The target is amine oxidase from Streptomyces.

Target sequence: MDARERLPRDGLPVAAAVTGRYPPEREGDDPASGEAFWIVLPMYFTRRHFAEDGTEHLDCFVDSDRVVRHPYGGPPCEEPVTHWAALPALPGLDVHIVLGEKAPRLVRDTLAAGGGQRG

Starting minibinder sequence: SEAEALKEFYRNYQANSRYHLRMFKKHYERSGNKDERLRRLIEKFQKLMEQFGQFYAKVFAYDDRMEALQ

Every structure and binding outcome here is a computational prediction, and none has been measured in an assay.

Q: How does a variant with binder His27 to Ile and Lys44 to His compare with the starting design, our first template?

A: It is predicted to bind more weakly. In the template, His27 on helix 1 rests against target Tyr22 and hydrogen-bonds to Glu35. Lys44 on helix 2 forms salt bridges with target Asp63 and Asp65 and a hydrogen bond with Ser64. The variant cannot be placed reliably on the target. A shorter, mostly uncharged histidine probably suits that acidic loop poorly, but either substitution could be responsible.

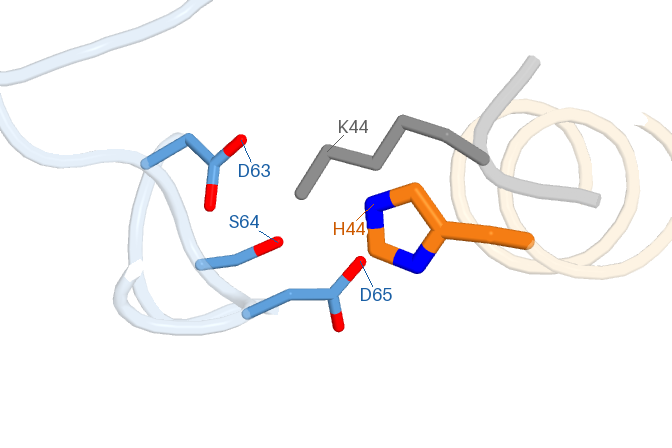
Binder Lys44 to His, overlaid on the template's pose, with the old side chain gray, the new one orange, and target Asp63, Ser64 and Asp65 blue. Here and below, any dashes link polar atoms that lie close in one sampled model; the text counts only contacts that most of the models share.

Q: Is pairing binder Leu41 to Val with Phe45 to Val neutral for binding?

A: No, it is predicted to be detrimental. On helix 2, binder Leu41 grazes target Phe37, Ile39, Arg69 and Glu79, while Phe45 lies against Ile39 and the target's own Leu41. No convincing arrangement emerges for the variant. Valine is short and a poor helix former, so the pair may lose reach or unsettle the helix.

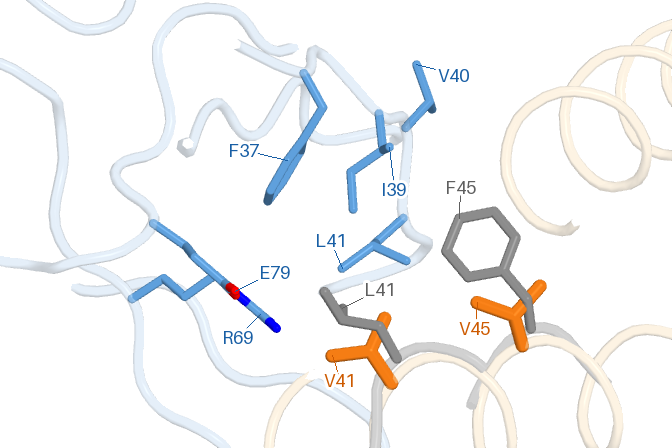
Binder Phe45 to Val and Leu41 to Val, overlaid on the template's pose near target Phe37, Ile39 and Leu41.

Q: With Phe24 to Ile and Phe55 to Trp, is the binder a weaker or stronger partner?

A: Weaker, the prediction suggests, and its position becomes uncertain. Phe24 on helix 1 nestles against target Tyr22, Phe37 and Ile39, whereas Phe55 on helix 2 only brushes target Leu111. Removing a ring from an aromatic cluster is a plausible cause, though the bulkier tryptophan may contribute.

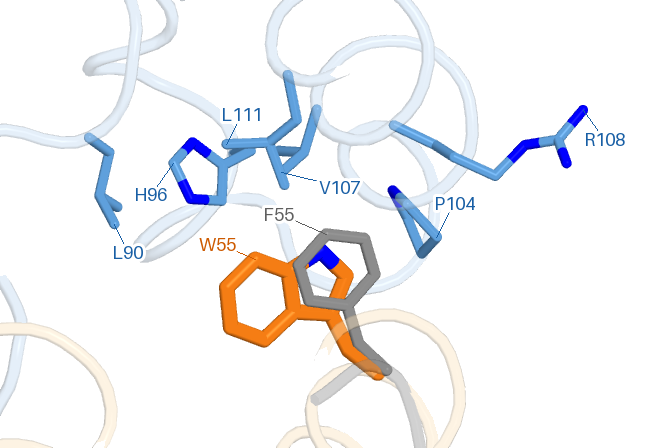
Binder Phe55 to Trp, overlaid on the template's pose near target Leu90, His96 and Leu111.

Q: How does the variant with binder Glu2 to Gln and Leu41 to Phe compare with the template?

A: Its modelled binding is weaker, with no dependable placement. Glu2, at the start of helix 1, makes only glancing contact with target Ala89. Binder Leu41 also touches the target lightly, so lost contacts explain little. A phenylalanine may fit awkwardly there, but the pair does not isolate it.

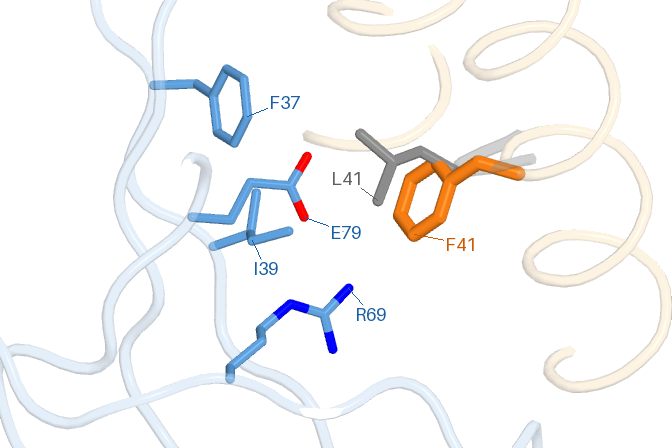
Binder Leu41 to Phe, overlaid on the template's pose near target Phe37, Ile39, Arg69 and Glu79.

Q: Is binder Glu2 to Gln together with Leu38 to Gly a neutral change?

A: No, the computed effect is harmful. Leu38 on helix 2 covers target Tyr22 and Pro23, and the variant has no clear binding position. Glycine removes that nonpolar side chain and tends to loosen helices, which seems more consequential than the mild change at binder position 2.

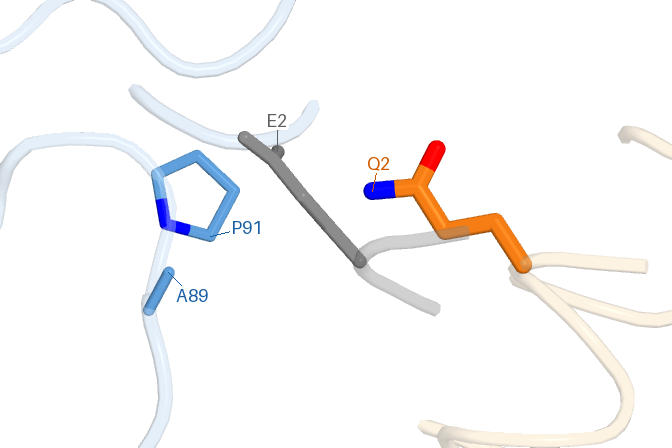
Binder Glu2 to Gln, overlaid on the template's pose near target Ala89 and Pro91.

Q: Do Arg37 to Asn and Val59 to Met, both on helix 2, make the binder a weaker or stronger partner?

A: Weaker, by prediction. Arg37 hydrogen-bonds to the backbone of target Arg21 and forms a salt bridge with Glu79, while binder Val59 has no consistent contact. The variant's placement is unresolved. Asparagine lacks arginine's length and charge, a likely problem, although the methionine cannot be excluded.

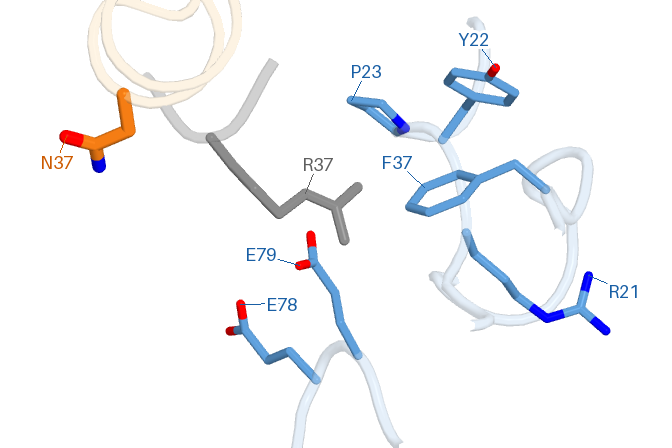
Binder Arg37 to Asn, overlaid on the template's pose near target Arg21, Glu78 and Glu79.

Q: How does binder His20 to Val alone compare with the template?

A: It is expected to bind more weakly. His20 on helix 1 hydrogen-bonds to the backbone of target Trp38 and leans on Ile39, both in a strand. Valine's side chain cannot make that bond, which may be part of why no reliable complex emerges.

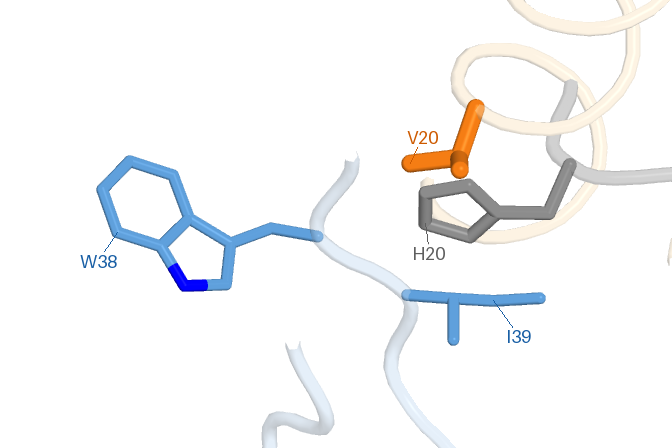
Binder His20 to Val beside target Trp38 and Ile39.

Q: Is binder Arg37 to Met neutral as far as binding goes?

A: No, it is modelled as detrimental, and the binder's location is uncertain. Methionine keeps much of arginine's length but cannot reproduce its bonds to target Glu79 and the Arg21 backbone. This single substitution suggests that the charged tip matters.

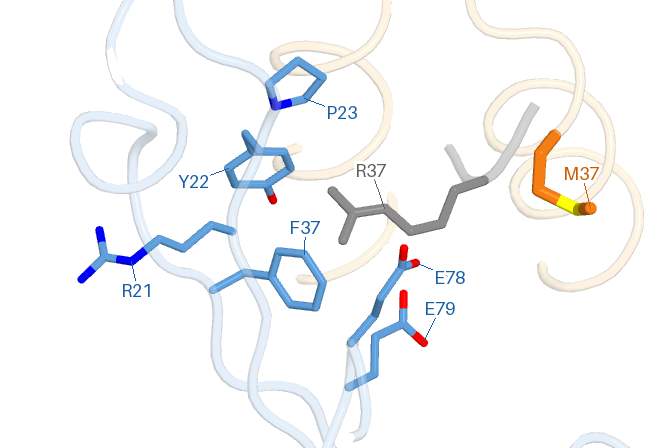
Binder Arg37 to Met, overlaid on the template's pose near target Arg21, Glu78 and Glu79.

Q: Is the variant with binder Met23 to Arg and Phe45 to Leu a weaker or stronger partner?

A: Stronger, it appears from the prediction, and it becomes the template. Met23 on helix 1 only skims target Tyr22 and Glu35, whereas Arg23 lies against the tyrosine and forms a salt bridge with the glutamate. Leu45 touches target Ile39 and Leu41 more lightly than Phe45 does.

The binder also shifts. Its His20 gains a hydrogen bond to target Tyr22 and contact with Phe37, its His27 trades the bond to target Glu35 for contact with Pro23, and its Leu38 leaves target Tyr22. The new charge pair is an attractive explanation, but neither substitution is tested alone.

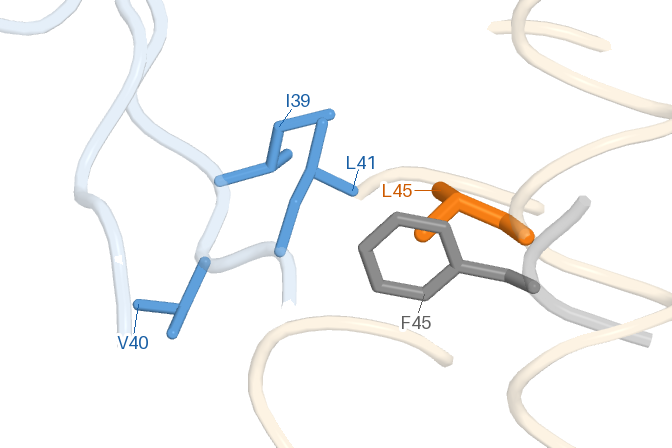
Binder Phe45 to Leu beside target Ile39, Val40 and Leu41.

Q: How does a variant with binder Phe24 to Val and Lys44 to Tyr compare with this new template?

A: It is predicted to bind far more weakly, and cannot be positioned with confidence. Valine removes the ring that meets target Tyr22, Phe37 and Ile39, and tyrosine removes the charge that pairs with target Asp63 and Asp65. Either loss could hurt, consistent with the earlier variants at these positions.

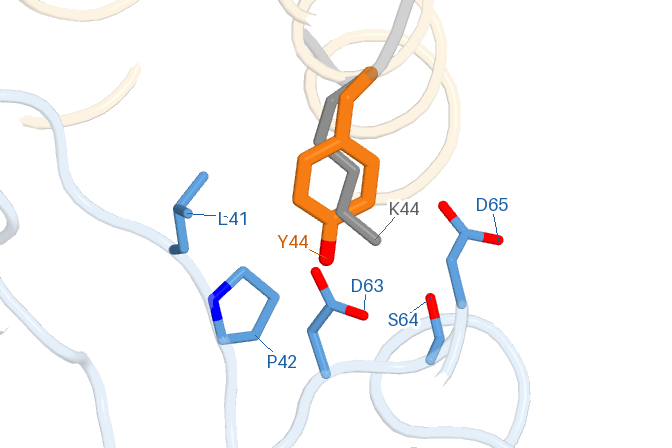
Binder Lys44 to Tyr, overlaid on the template's pose near target Asp63, Ser64 and Asp65.

Q: Are binder Glu2 to Ala and Leu6 to Asp, taken together, neutral?

A: No, they are computed to be beneficial, and both join the template. Binder position 2 has no lasting target contact before or after, and position 6, also early in helix 1, touches target Pro88 as either leucine or aspartate. The binder moves on the target, but these contacts do not explain the gain.

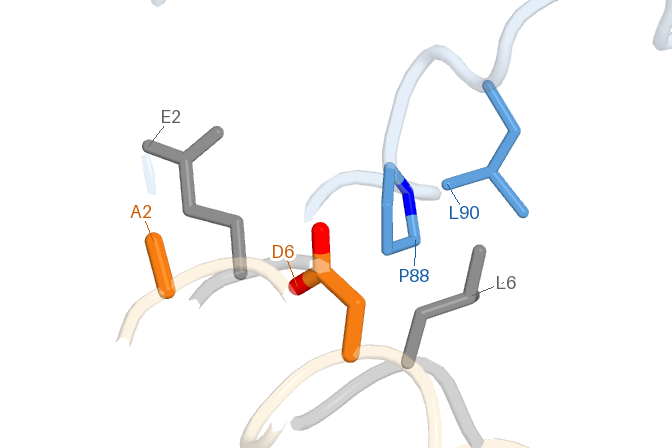
Binder Leu6 to Asp and Glu2 to Ala, shown with target Pro88 and Leu90.

Q: Does His20 to Gln make the binder a weaker or stronger partner?

A: Weaker, as modelled. Glutamine keeps the hydrogen bond to the target's Trp38 backbone and the contact with Ile39, but loses histidine's interactions with Tyr22 and Phe37. Nearby, binder Asn16, Arg23 and His27 lose contact with target Trp38, Tyr22 and Pro23, respectively. New contacts elsewhere with target Leu90 and Tyr22 do not compensate. The site seems to favor a ring as well as hydrogen bonding.

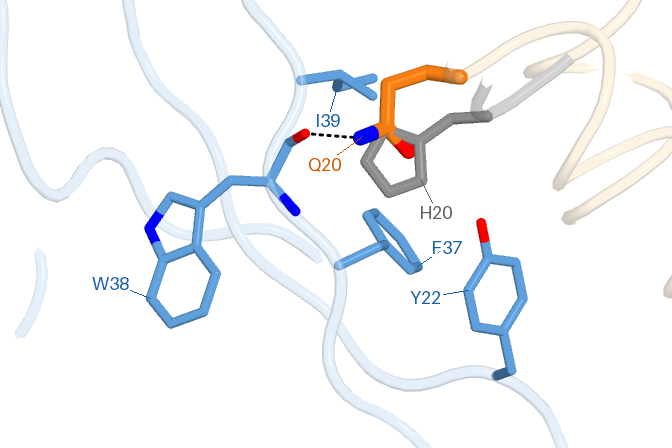
Binder His20 to Gln beside target Tyr22, Phe37, Trp38 and Ile39.

Q: How does binder Arg37 to Lys compare with the template?

A: Predicted binding is far weaker. Lysine retains the hydrogen bond to the target's Arg21 backbone but loses the salt bridge with Glu79 and the contact with Glu78. The binder shifts, and its Leu41 also parts from target Glu79. Positive charge alone is apparently insufficient: arginine's broad guanidinium group may be what engages backbone and acid at once.

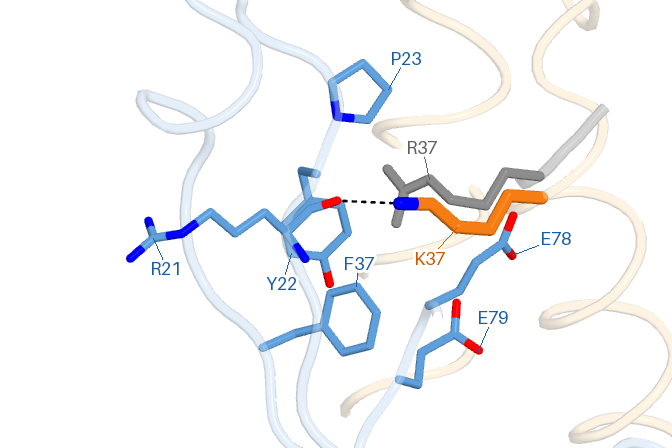
Binder Arg37 to Lys beside target Arg21, Glu78 and Glu79.

Q: Is binder Leu41 to Glu a neutral change?

A: No, it is predicted to be highly detrimental. The template's leucine rests against target Glu79, so glutamate would put like charges side by side. Repulsion and the loss of nonpolar surface could explain why the variant finds no clear position.

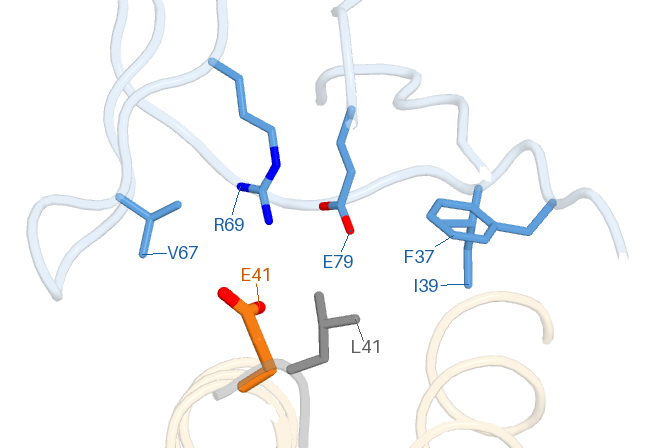
Binder Leu41 to Glu among target Phe37, Ile39, Val67, Arg69 and Glu79.

Q: With Asp6 to Thr and Arg23 to Leu, is the binder a weaker or stronger partner?

A: Much weaker, according to the computation. Thr6 touches target Leu90 in place of Pro88. Leu23 loses the salt bridge to target Glu35 and scarcely reaches Tyr22. As the binder shifts, its His20 separates from target Tyr22 and its Asn16 from the Trp38 backbone, although binder Leu38 and Leu41 gain contact with target Tyr22 and Phe37, respectively. This fits an anchoring role for Arg23 without isolating it.

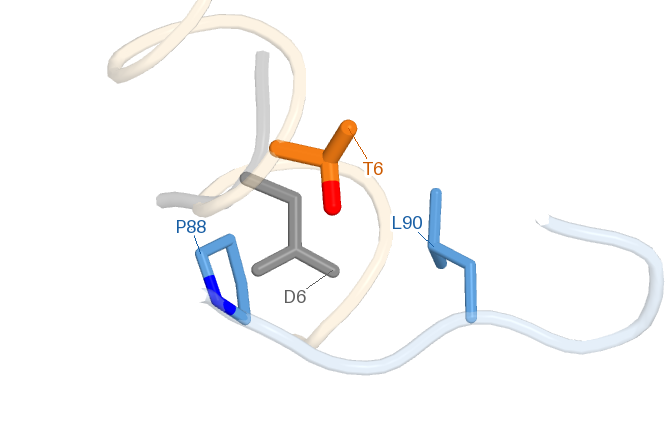
Binder Asp6 to Thr near target Pro88 and Leu90, with the template overlaid on the variant's pose.

Q: How does a variant combining binder His20 to Gln and His27 to Asp compare with the template?

A: It is expected to bind far more weakly, with no trustworthy placement. Gln20 is already unfavorable alone, and Asp27 additionally removes the ring lying against target Tyr22 and Pro23. The larger drop suggests that a small acid suits this spot poorly, at least alongside Gln20.

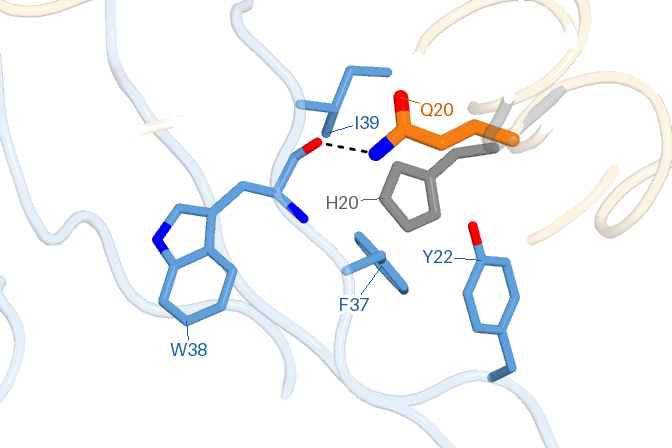
Binder His20 to Gln, shown with target Tyr22, Phe37, Trp38 and Ile39.

Q: Is binder Leu48 to Ala neutral as far as binding goes?

A: No, it is predicted to be highly beneficial, and it is kept. Leu48 on helix 2 contacts target Pro42, yet the smaller alanine reaches both Pro42 and target Leu41. The binder repositions: its Leu41 meets target Phe37, its Lys44 meets target Leu41, and its Leu45 meets target Ile39, though Lys44 gives up its hydrogen bond to target Ser64. Removing bulk probably lets the helix settle closer to the target's strand.

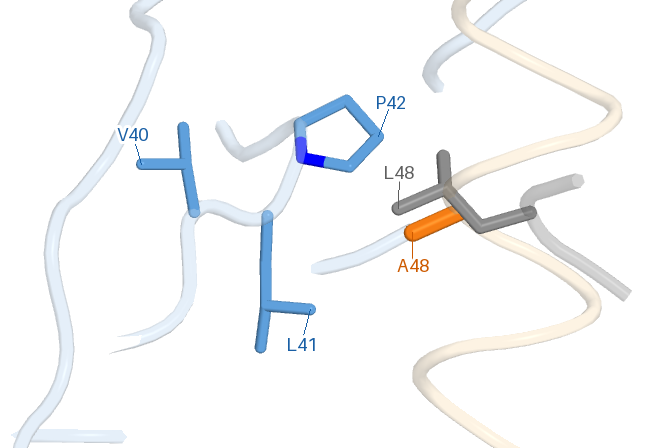
Binder Leu48 to Ala beside target Val40, Leu41 and Pro42.

The best design overall carries Glu2 to Ala, Leu6 to Asp, Met23 to Arg, Phe45 to Leu and Leu48 to Ala. It is predicted to bind far better than the start, with a confidently modelled interface.

Final sequence: SAAEADKEFYRNYQANSRYHLRRFKKHYERSGNKDERLRRLIEKLQKAMEQFGQFYAKVFAYDDRMEALQ

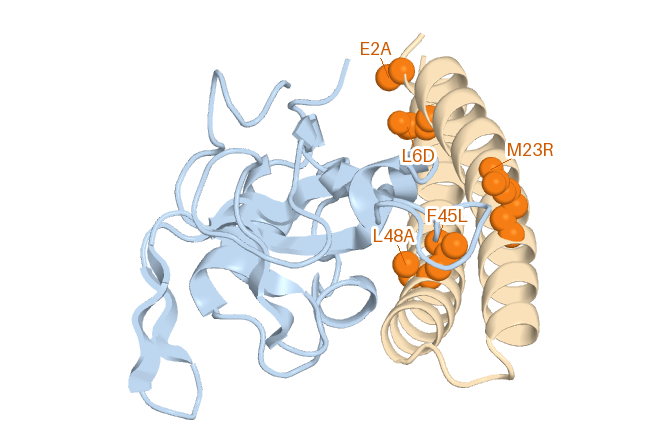
The whole final complex, with the target pale blue, the binder pale orange and the side chains that differ from the start as orange spheres.

On helix 1, the predictions favor rings. Binder His20 and Phe24 meet target Tyr22, Phe37 and Ile39, while binder His27 covers target Tyr22 and Pro23. Around that patch, they favor positive side chains facing the target's acidic loops: binder Arg23 with Glu35, Arg37 with Glu79, and Lys44 with Asp63 and Asp65. Of these, His20 and Arg37 have the firmest support, since each is tested alone.

On helix 2, they favor a small alanine at position 48, opposite target Leu41 and Pro42, with leucines at binder positions 38, 41 and 45. In the final model, binder Phe52, Phe55, Val59 and Tyr62 extend the nonpolar face along the target loop from Leu87 to Leu93, and binder Asp6 pairs with target Arg118, though no variant isolates these contributions.

The predictions argue against an acid at binder position 41, leucine's bulk at 48, and even conservative replacements such as glutamine at 20 or lysine at 37. Paired substitutions also caution against removing the rings at 24 and 27 or the positive charges at 23 and 44.